Client: The target is the TPM domain-containing protein from Mycobacteriaceae.
Target sequence: MTLAQAVTDSTGALSSEQIAEVKSTVKSLQAARDVRLWVVYVDAFNVPPGEWARKTLSLTNMGERDAILAVATKQRKYAFLVAPAAGNRQAVDDMRINTIEPKLRDGDFAGAAVAAATGLQTLS
Starting nanobody, numbered sequentially along the chain: QVQLVETGGGLVQPGGSLRLSCTASGFNFSSNLYTWYRQAPGKQRELVAVIVIKYNIANYTDSVRGRFTISRDNTKNMVYLQMNSLKPEDTAVYYCNVNNDSSWGQGTQVTVSS
Every structure and binding outcome here is a computed estimate that still needs experimental confirmation. Does Val52→Trp/Asn100→Tyr cost us anything in binding to the target?

Consultant: Yes, a great deal: binding is predicted to be lost against the running best, which is still the starting design. There, binder Val52 (CDR2) rests on target Val114, while the side chain of Asn100 (CDR3) hydrogen-bonds to target Gln121 and to the backbone of Ser28. The model finds no dependable placement for the new residues, so their contacts can't be read. Both are much bulkier, which may be the problem, but the pair can't be separated. The running best stays.

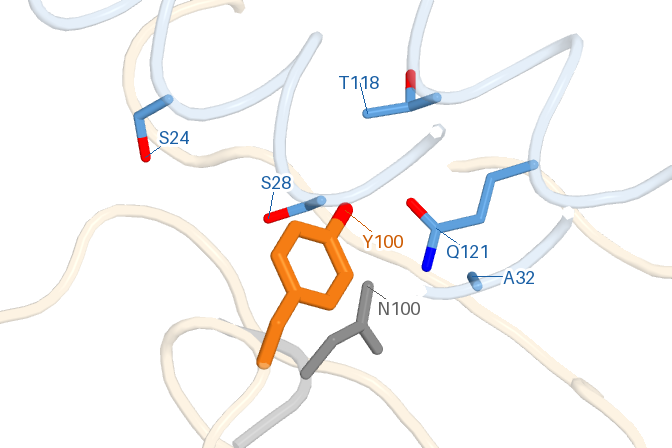
Asn100→Tyr laid onto the earlier design's pose, with the old side chain gray, the new one orange, and target residues including Ser28 and Gln121 blue. These views use one predicted model apiece and draw its polar contacts as dashes; only those that persist from model to model count as bonds in the text.

Client: Explain whether the Tyr55→Arg variant gains or loses affinity compared with the running best.

Consultant: Neither; predicted affinity is about the same, and the running best is kept. Tyr55, in CDR2, hydrogen-bonds to target Glu21, lies against Glu21, Ala110, Gly111 and Val114, and bonds through its backbone to Lys103. Arg55 covers the same four residues and forms salt bridges with Glu21 and Asp108, but the backbone bond goes, and neighboring Lys54 loses its salt bridges to Glu17 and Glu21. The new charge pairing may simply offset those losses.

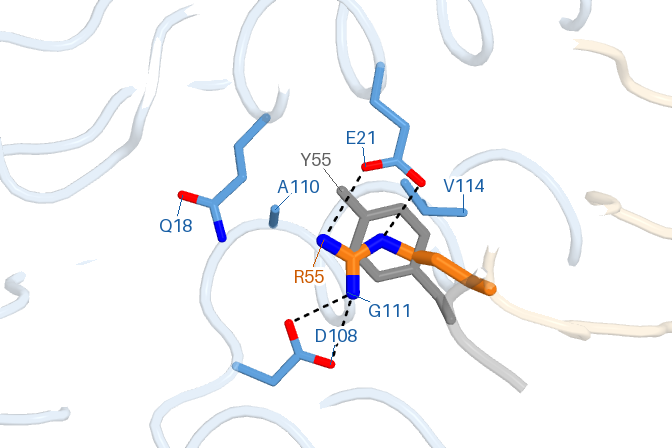
Tyr55→Arg, with target residues including Glu21, Asp108 and Val114.

Client: Is the Tyr55→Val variant going to bind the target worse?

Consultant: Yes, much worse, by prediction, so Tyr55 stays. Of all tyrosine's contacts, valine keeps only the one with target Val114. Lys54 also loses its salt bridge to Glu21, and Ile57's new contact with Gly111 is small compensation. Valine is probably too short, and has no polar group to offer Glu21.

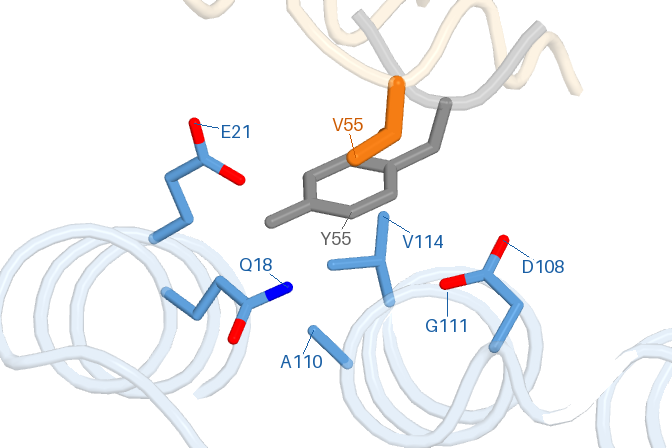
Tyr55→Val, with target residues including Glu21, Ala110 and Val114.

Client: Would Asn32→Ser/Ser102→Asp likely compromise the hold of the binder on the target?

Consultant: Yes, the predicted hold is badly compromised, and neither replacement is kept. Yet Asn32, in CDR1, only grazes target Glu21, and Ser32 has no steady contact. Residue 102, in CDR3, has none before or after. Elsewhere, Tyr55 loses its backbone bond to Lys103, while Ile57 gains Gly111 and Asn59 gains Gly119. These shifts don't explain so large a drop.

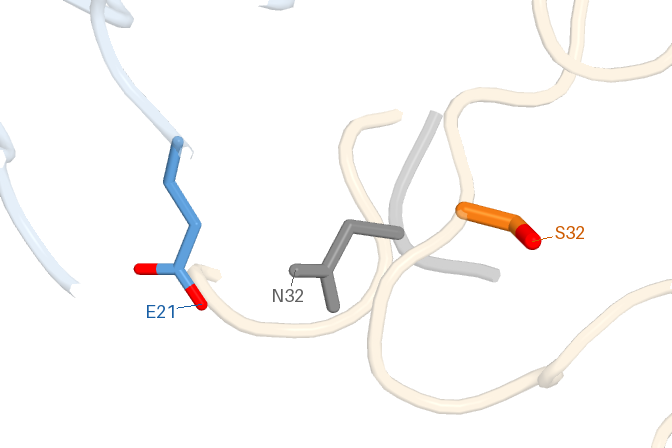
Asn32→Ser, with target residue Glu21.

Client: Evaluate how Val50→Leu/Tyr55→Met affects this binder compared with the running best.

Consultant: It probably underperforms the running best, which is unchanged. Val50, in CDR2, sits against target Thr118; Leu50 keeps that and adds Gln121. Met55 still covers Glu21, Ala110 and Val114 but loses Gly111 and both of tyrosine's hydrogen bonds. Asn59 gains a bond to the backbone of Ala115 and touches Gly119, and Ile57 reaches Gly111. Methionine's lack of a hydroxyl is a plausible cost, though the replacements came together.

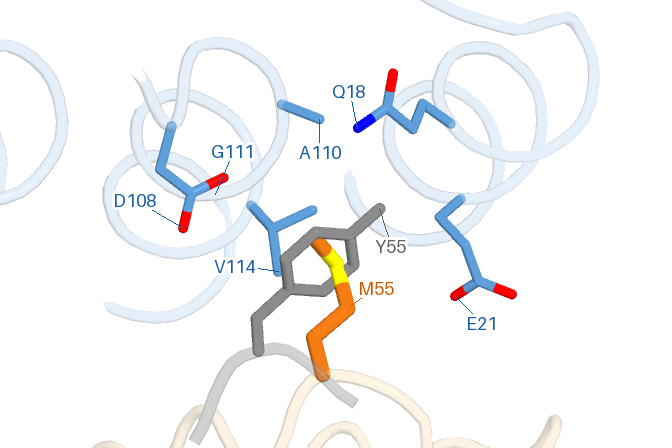
Tyr55→Met, with target residues including Glu21, Ala110 and Val114.

Client: I'm worried Asn32→Leu/Leu33→Arg might wreck binding. Should I be?

Consultant: Yes, binding is predicted to worsen, and the running best stands. Both positions are in CDR1. Leu32 loses asparagine's faint touch on target Glu21. Arg33 trades leucine's light brushes with Ser28 and Thr118 for a hydrogen bond to Gln121. Meanwhile Asn59 gives up its hydrogen bond and contact with Thr118, moving against Thr122, and Ile57 picks up Thr118. Losing Asn59's bond may outweigh the one gained, but neither replacement can be singled out.

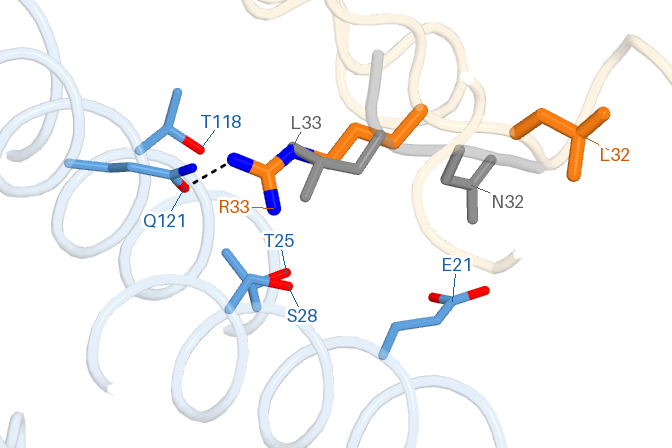
Leu33→Arg and Asn32→Leu, with target residues including Glu21, Ser28 and Gln121.

Client: Does Tyr55→His/Asn100→Leu cost us anything in binding?

Consultant: Yes, some binding is predicted to be lost, so neither is adopted. His55 keeps every contact tyrosine made and adds a hydrogen bond to target Asp108. Leu100 rests on Ser28 but makes neither of asparagine's hydrogen bonds. Lys54 also loses its salt bridge to Glu21, and Asn59 its contact with Thr118. Leucine's nonpolar side chain can't hydrogen-bond, which is probably part of the cost, though the pair isn't resolved.

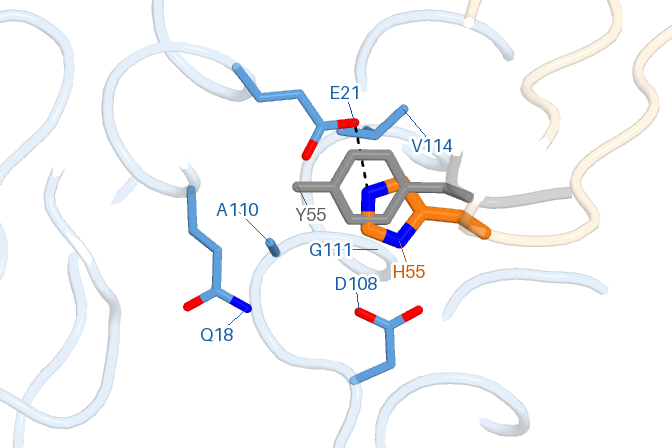
Tyr55→His, with target residues including Glu21, Asp108 and Val114.

Client: Explain whether Ile57→Val gains or loses affinity against the running best.

Consultant: It gains predicted affinity, and Val57 is carried forward in a new running best. Ile57, in CDR2, lies against target Lys103, Val114 and Ala115. Valine lets go of Lys103 and keeps the other two, while Asn59 gains contact with Gly119. The smaller side chain may simply fit this spot better.

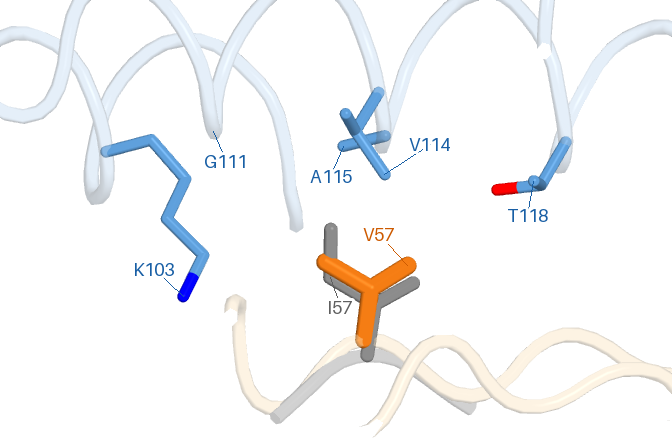
Ile57→Val, with target residues including Lys103, Val114 and Ala115.

Client: Is Val57→Leu going to bind the target worse?

Consultant: Yes, worse, according to the model; Val57 stays. Leucine recovers the contact with target Lys103 and keeps Val114 and Ala115. Tyr55 also reaches Asp108, and Asn59 swaps Gly119 for Thr122, but Tyr60 loses a backbone hydrogen bond to Thr122. More contact at position 57 doesn't bring a better prediction, so extra bulk seems unwelcome there.

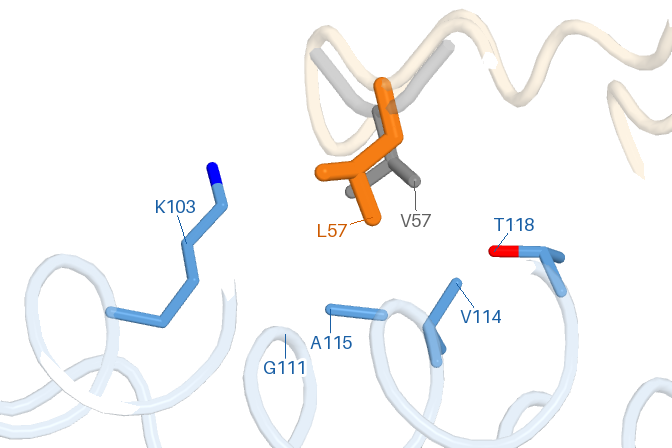
Val57→Leu, with target residues including Lys103, Val114 and Ala115.

Client: Would Tyr55→Pro likely compromise the hold on the target?

Consultant: Yes, severely, by prediction, and the running best is untouched. Tyrosine's hydrogen bond to target Glu21, its broad contact surface and its backbone bond to Lys103 are all at stake. With proline, the model settles on no reliable pose, so what replaces them is unknown. Proline is rigid and has no polar side-chain group, which probably counts against it.

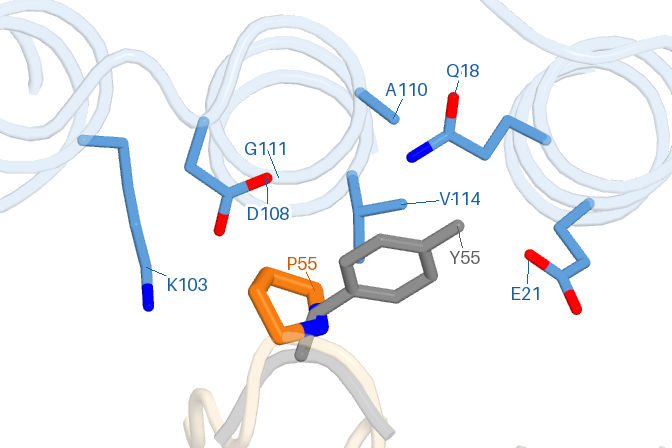
Tyr55→Pro laid onto the earlier design's pose, with target residues including Glu21, Lys103 and Val114.

Client: Evaluate how Tyr55→Trp affects this binder.

Consultant: It probably falls far short of the running best, which keeps Tyr55. Tryptophan is aromatic too, but larger, and again no trustworthy pose emerges to show whether the contacts with target Glu21, Ala110, Gly111 and Val114 survive. Its size may be the difficulty; the contacts can't confirm it.

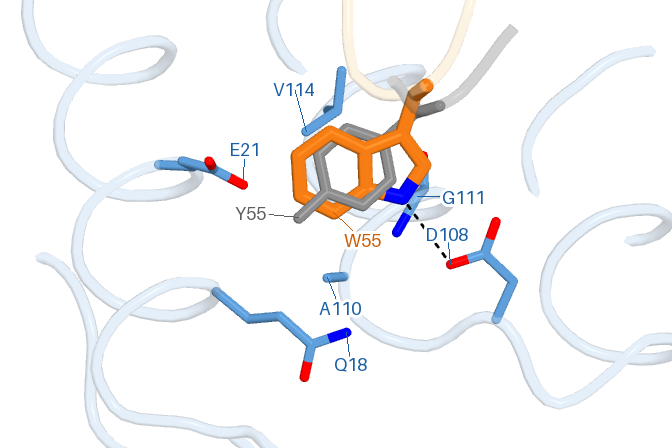
Tyr55→Trp, with target residues including Glu21, Asp108 and Gly111.

Client: Should I be worried that Leu33→Ile/Val50→Tyr might wreck binding?

Consultant: Yes, binding is predicted to worsen sharply, and both original residues remain. Leu33 only lightly touches target Ser28, while Val50 sits against Thr118. The model places neither new side chain with confidence. Tyrosine is far larger than valine, whereas isoleucine matches leucine in size, so position 50 is the likelier source of trouble, though that remains untested.

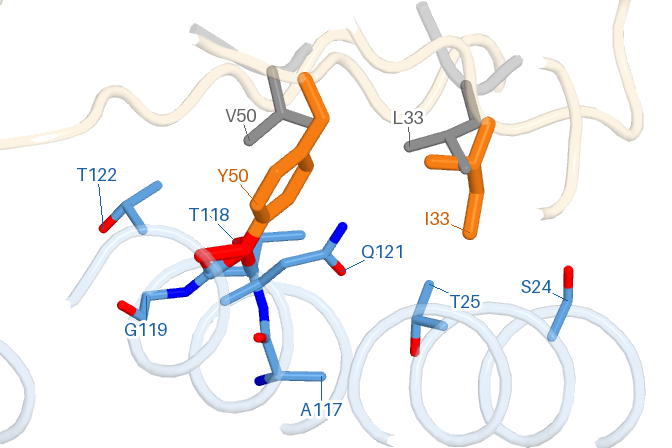
Val50→Tyr and Leu33→Ile, with target residues including Thr118, Gln121 and Thr122.

Client: Does Asn100→Gln cost us anything?

Consultant: No real cost; predicted binding holds, though without a gain, so Asn100 remains. In the running best, Asn100 hydrogen-bonds to target Ser28. Gln100 keeps that bond and also rests against the same serine. Both side chains end in an amide, which probably explains why they are interchangeable here.

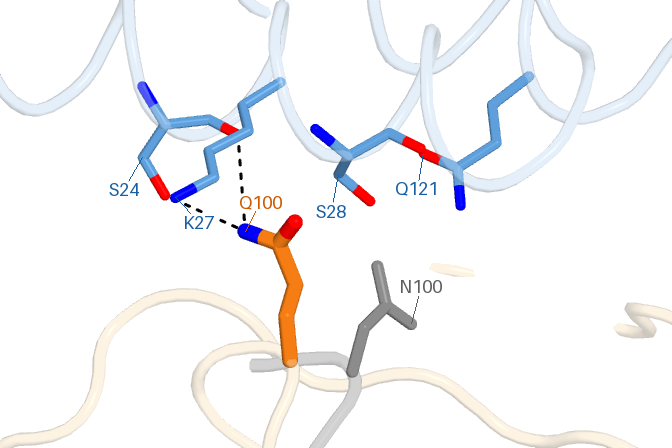
Asn100→Gln, with target residues including Ser28 and Gln121.

Client: Does Asn32→Met/Asn56→Lys gain or lose affinity?

Consultant: Neither; predicted affinity is roughly conserved, and the running best doesn't change. Met32 shifts a faint touch from target Glu21 to Ser24, and Lys56, in CDR2, keeps asparagine's slight contact with Lys103. Asn100 loses its hydrogen bond to Ser28, with no visible penalty. Both replaced residues sit at the margin of the interface, which may be why little changes.

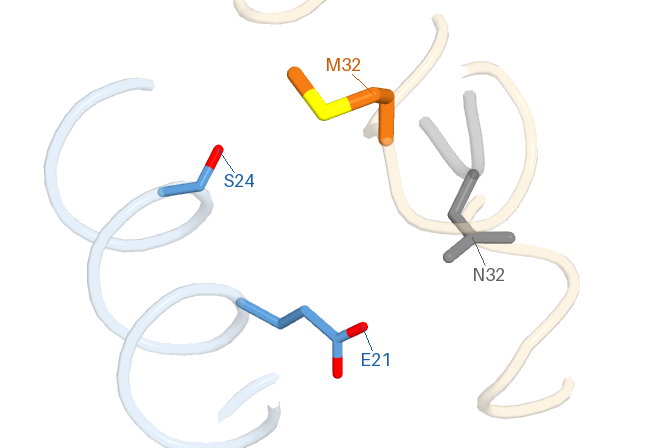
Asn32→Met, with target residues Glu21 and Ser24.

Client: Is the Val50→Pro/Tyr55→Phe variant going to bind worse?

Consultant: Yes, worse, by prediction, so neither is taken up. Phe55 keeps tyrosine's contact surface and the backbone bond to target Lys103, but loses the side-chain hydrogen bond to Glu21. Pro50 holds Thr118 and adds Thr122. Val52 gains Thr25, Val57 gains Thr118, and Asn59 gains Thr122 but loses its hydrogen bond to Thr118. Two lost hydrogen bonds are a plausible reason, shared between replacements that can't be separated.

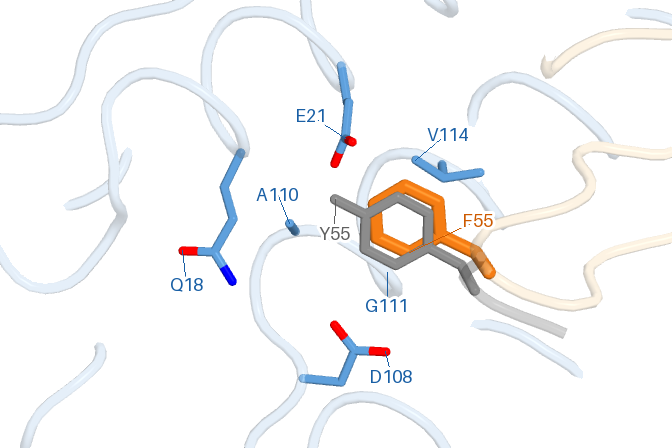
Tyr55→Phe, with target residues including Glu21, Gly111 and Val114.

Client: Would Leu33→Gln/Asp101→Gly likely compromise the hold?

Consultant: Unlikely; the hold is predicted to tighten, and both replacements join Val57 in the new running best. Gln33 gains a hydrogen bond to target Gln121, where leucine only brushed Ser28. Residue 101, in CDR3, has no steady contact either way. Ser31 now touches Glu21, Val57 reaches Thr118, and the backbone of Asn99 bonds to Ser28, while Asn100 loses its bond to the Ser28 side chain. A polar residue at 33 plausibly suits Gln121, but the credit belongs to the pair.

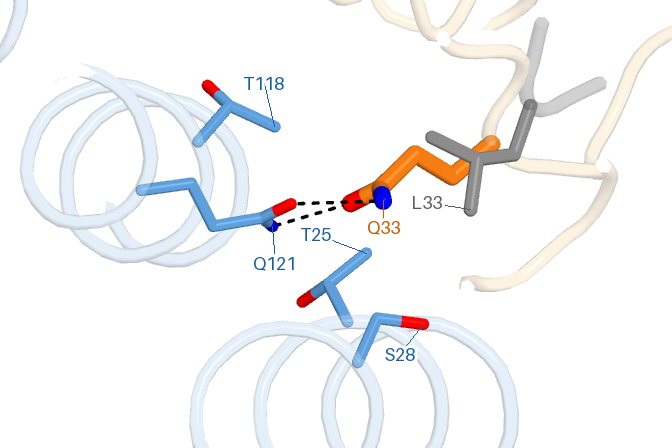
Leu33→Gln, with target residues including Ser28, Thr118 and Gln121.

Client: Evaluate how Ser30→Thr/Ser102→Gly affects the binder.

Consultant: It probably matches the running best, which is retained. Ser30, in CDR1, and Ser102, in CDR3, make no steady contact with the target, and nor do their replacements. With nothing altered at the interface, there is little to separate the two designs.

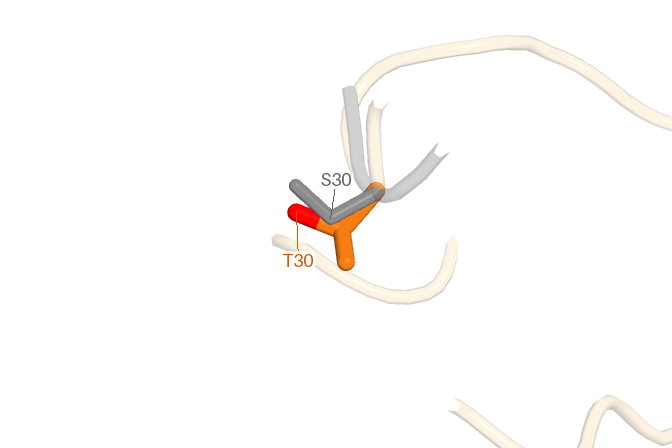
Ser30→Thr, with no target residue close enough to be drawn.

Client: Which design stands best overall?

Consultant: The one carrying Leu33→Gln, Ile57→Val and Asp101→Gly, predicted to bind far better than the start.
Final sequence: QVQLVETGGGLVQPGGSLRLSCTASGFNFSSNQYTWYRQAPGKQRELVAVIVIKYNVANYTDSVRGRFTISRDNTKNMVYLQMNSLKPEDTAVYYCNVNNGSSWGQGTQVTVSS

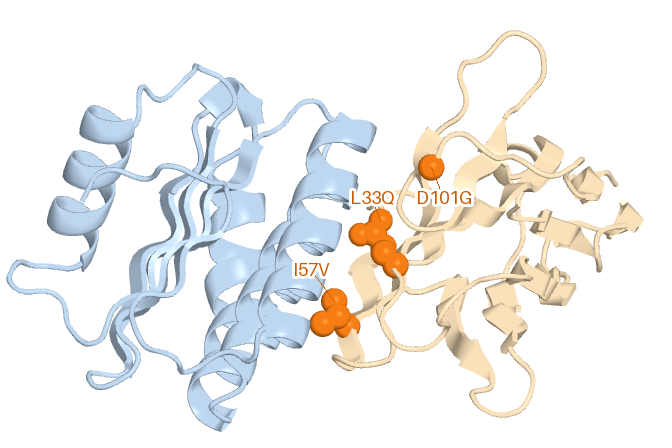
The whole final complex, with the target pale blue, the binder pale orange, and the side chains that differ from the start as orange spheres.

Client: So what does this target want from a binder?

Consultant: The predictions favor a CDR2-centered grip. Position 55 needs a side chain that can both reach target Glu21 with a polar group and cover Ala110, Gly111 and Val114. Tyrosine does this, and arginine does about as well. Valine, proline and tryptophan are predicted far worse, while methionine, histidine and phenylalanine appear only in weaker pairs. Position 57 favors valine over the larger isoleucine and leucine.

Small hydrophobic residues look sensible at 50 and 52, beside Thr118 and Val114; every replacement there did worse, but always in company. At 100, an amide serves well, as asparagine or glutamine, to bond with Ser28; tyrosine and leucine appear only in losing pairs. Glutamine at 33 can bond to Gln121, though its benefit isn't separated from that of Gly101.

Lys54, paired with Glu17 and Glu21, and Asn59, bonded to Thr118, look worth keeping, as do Leu47 and Thr61 against Thr122, but none was replaced directly. What to avoid is excess bulk at 57 and probably at 50, and the loss of polar reach at 55. Nor should contacts be the only guide: Asn32→Ser/Ser102→Asp is predicted to be very costly for reasons the contacts don't show.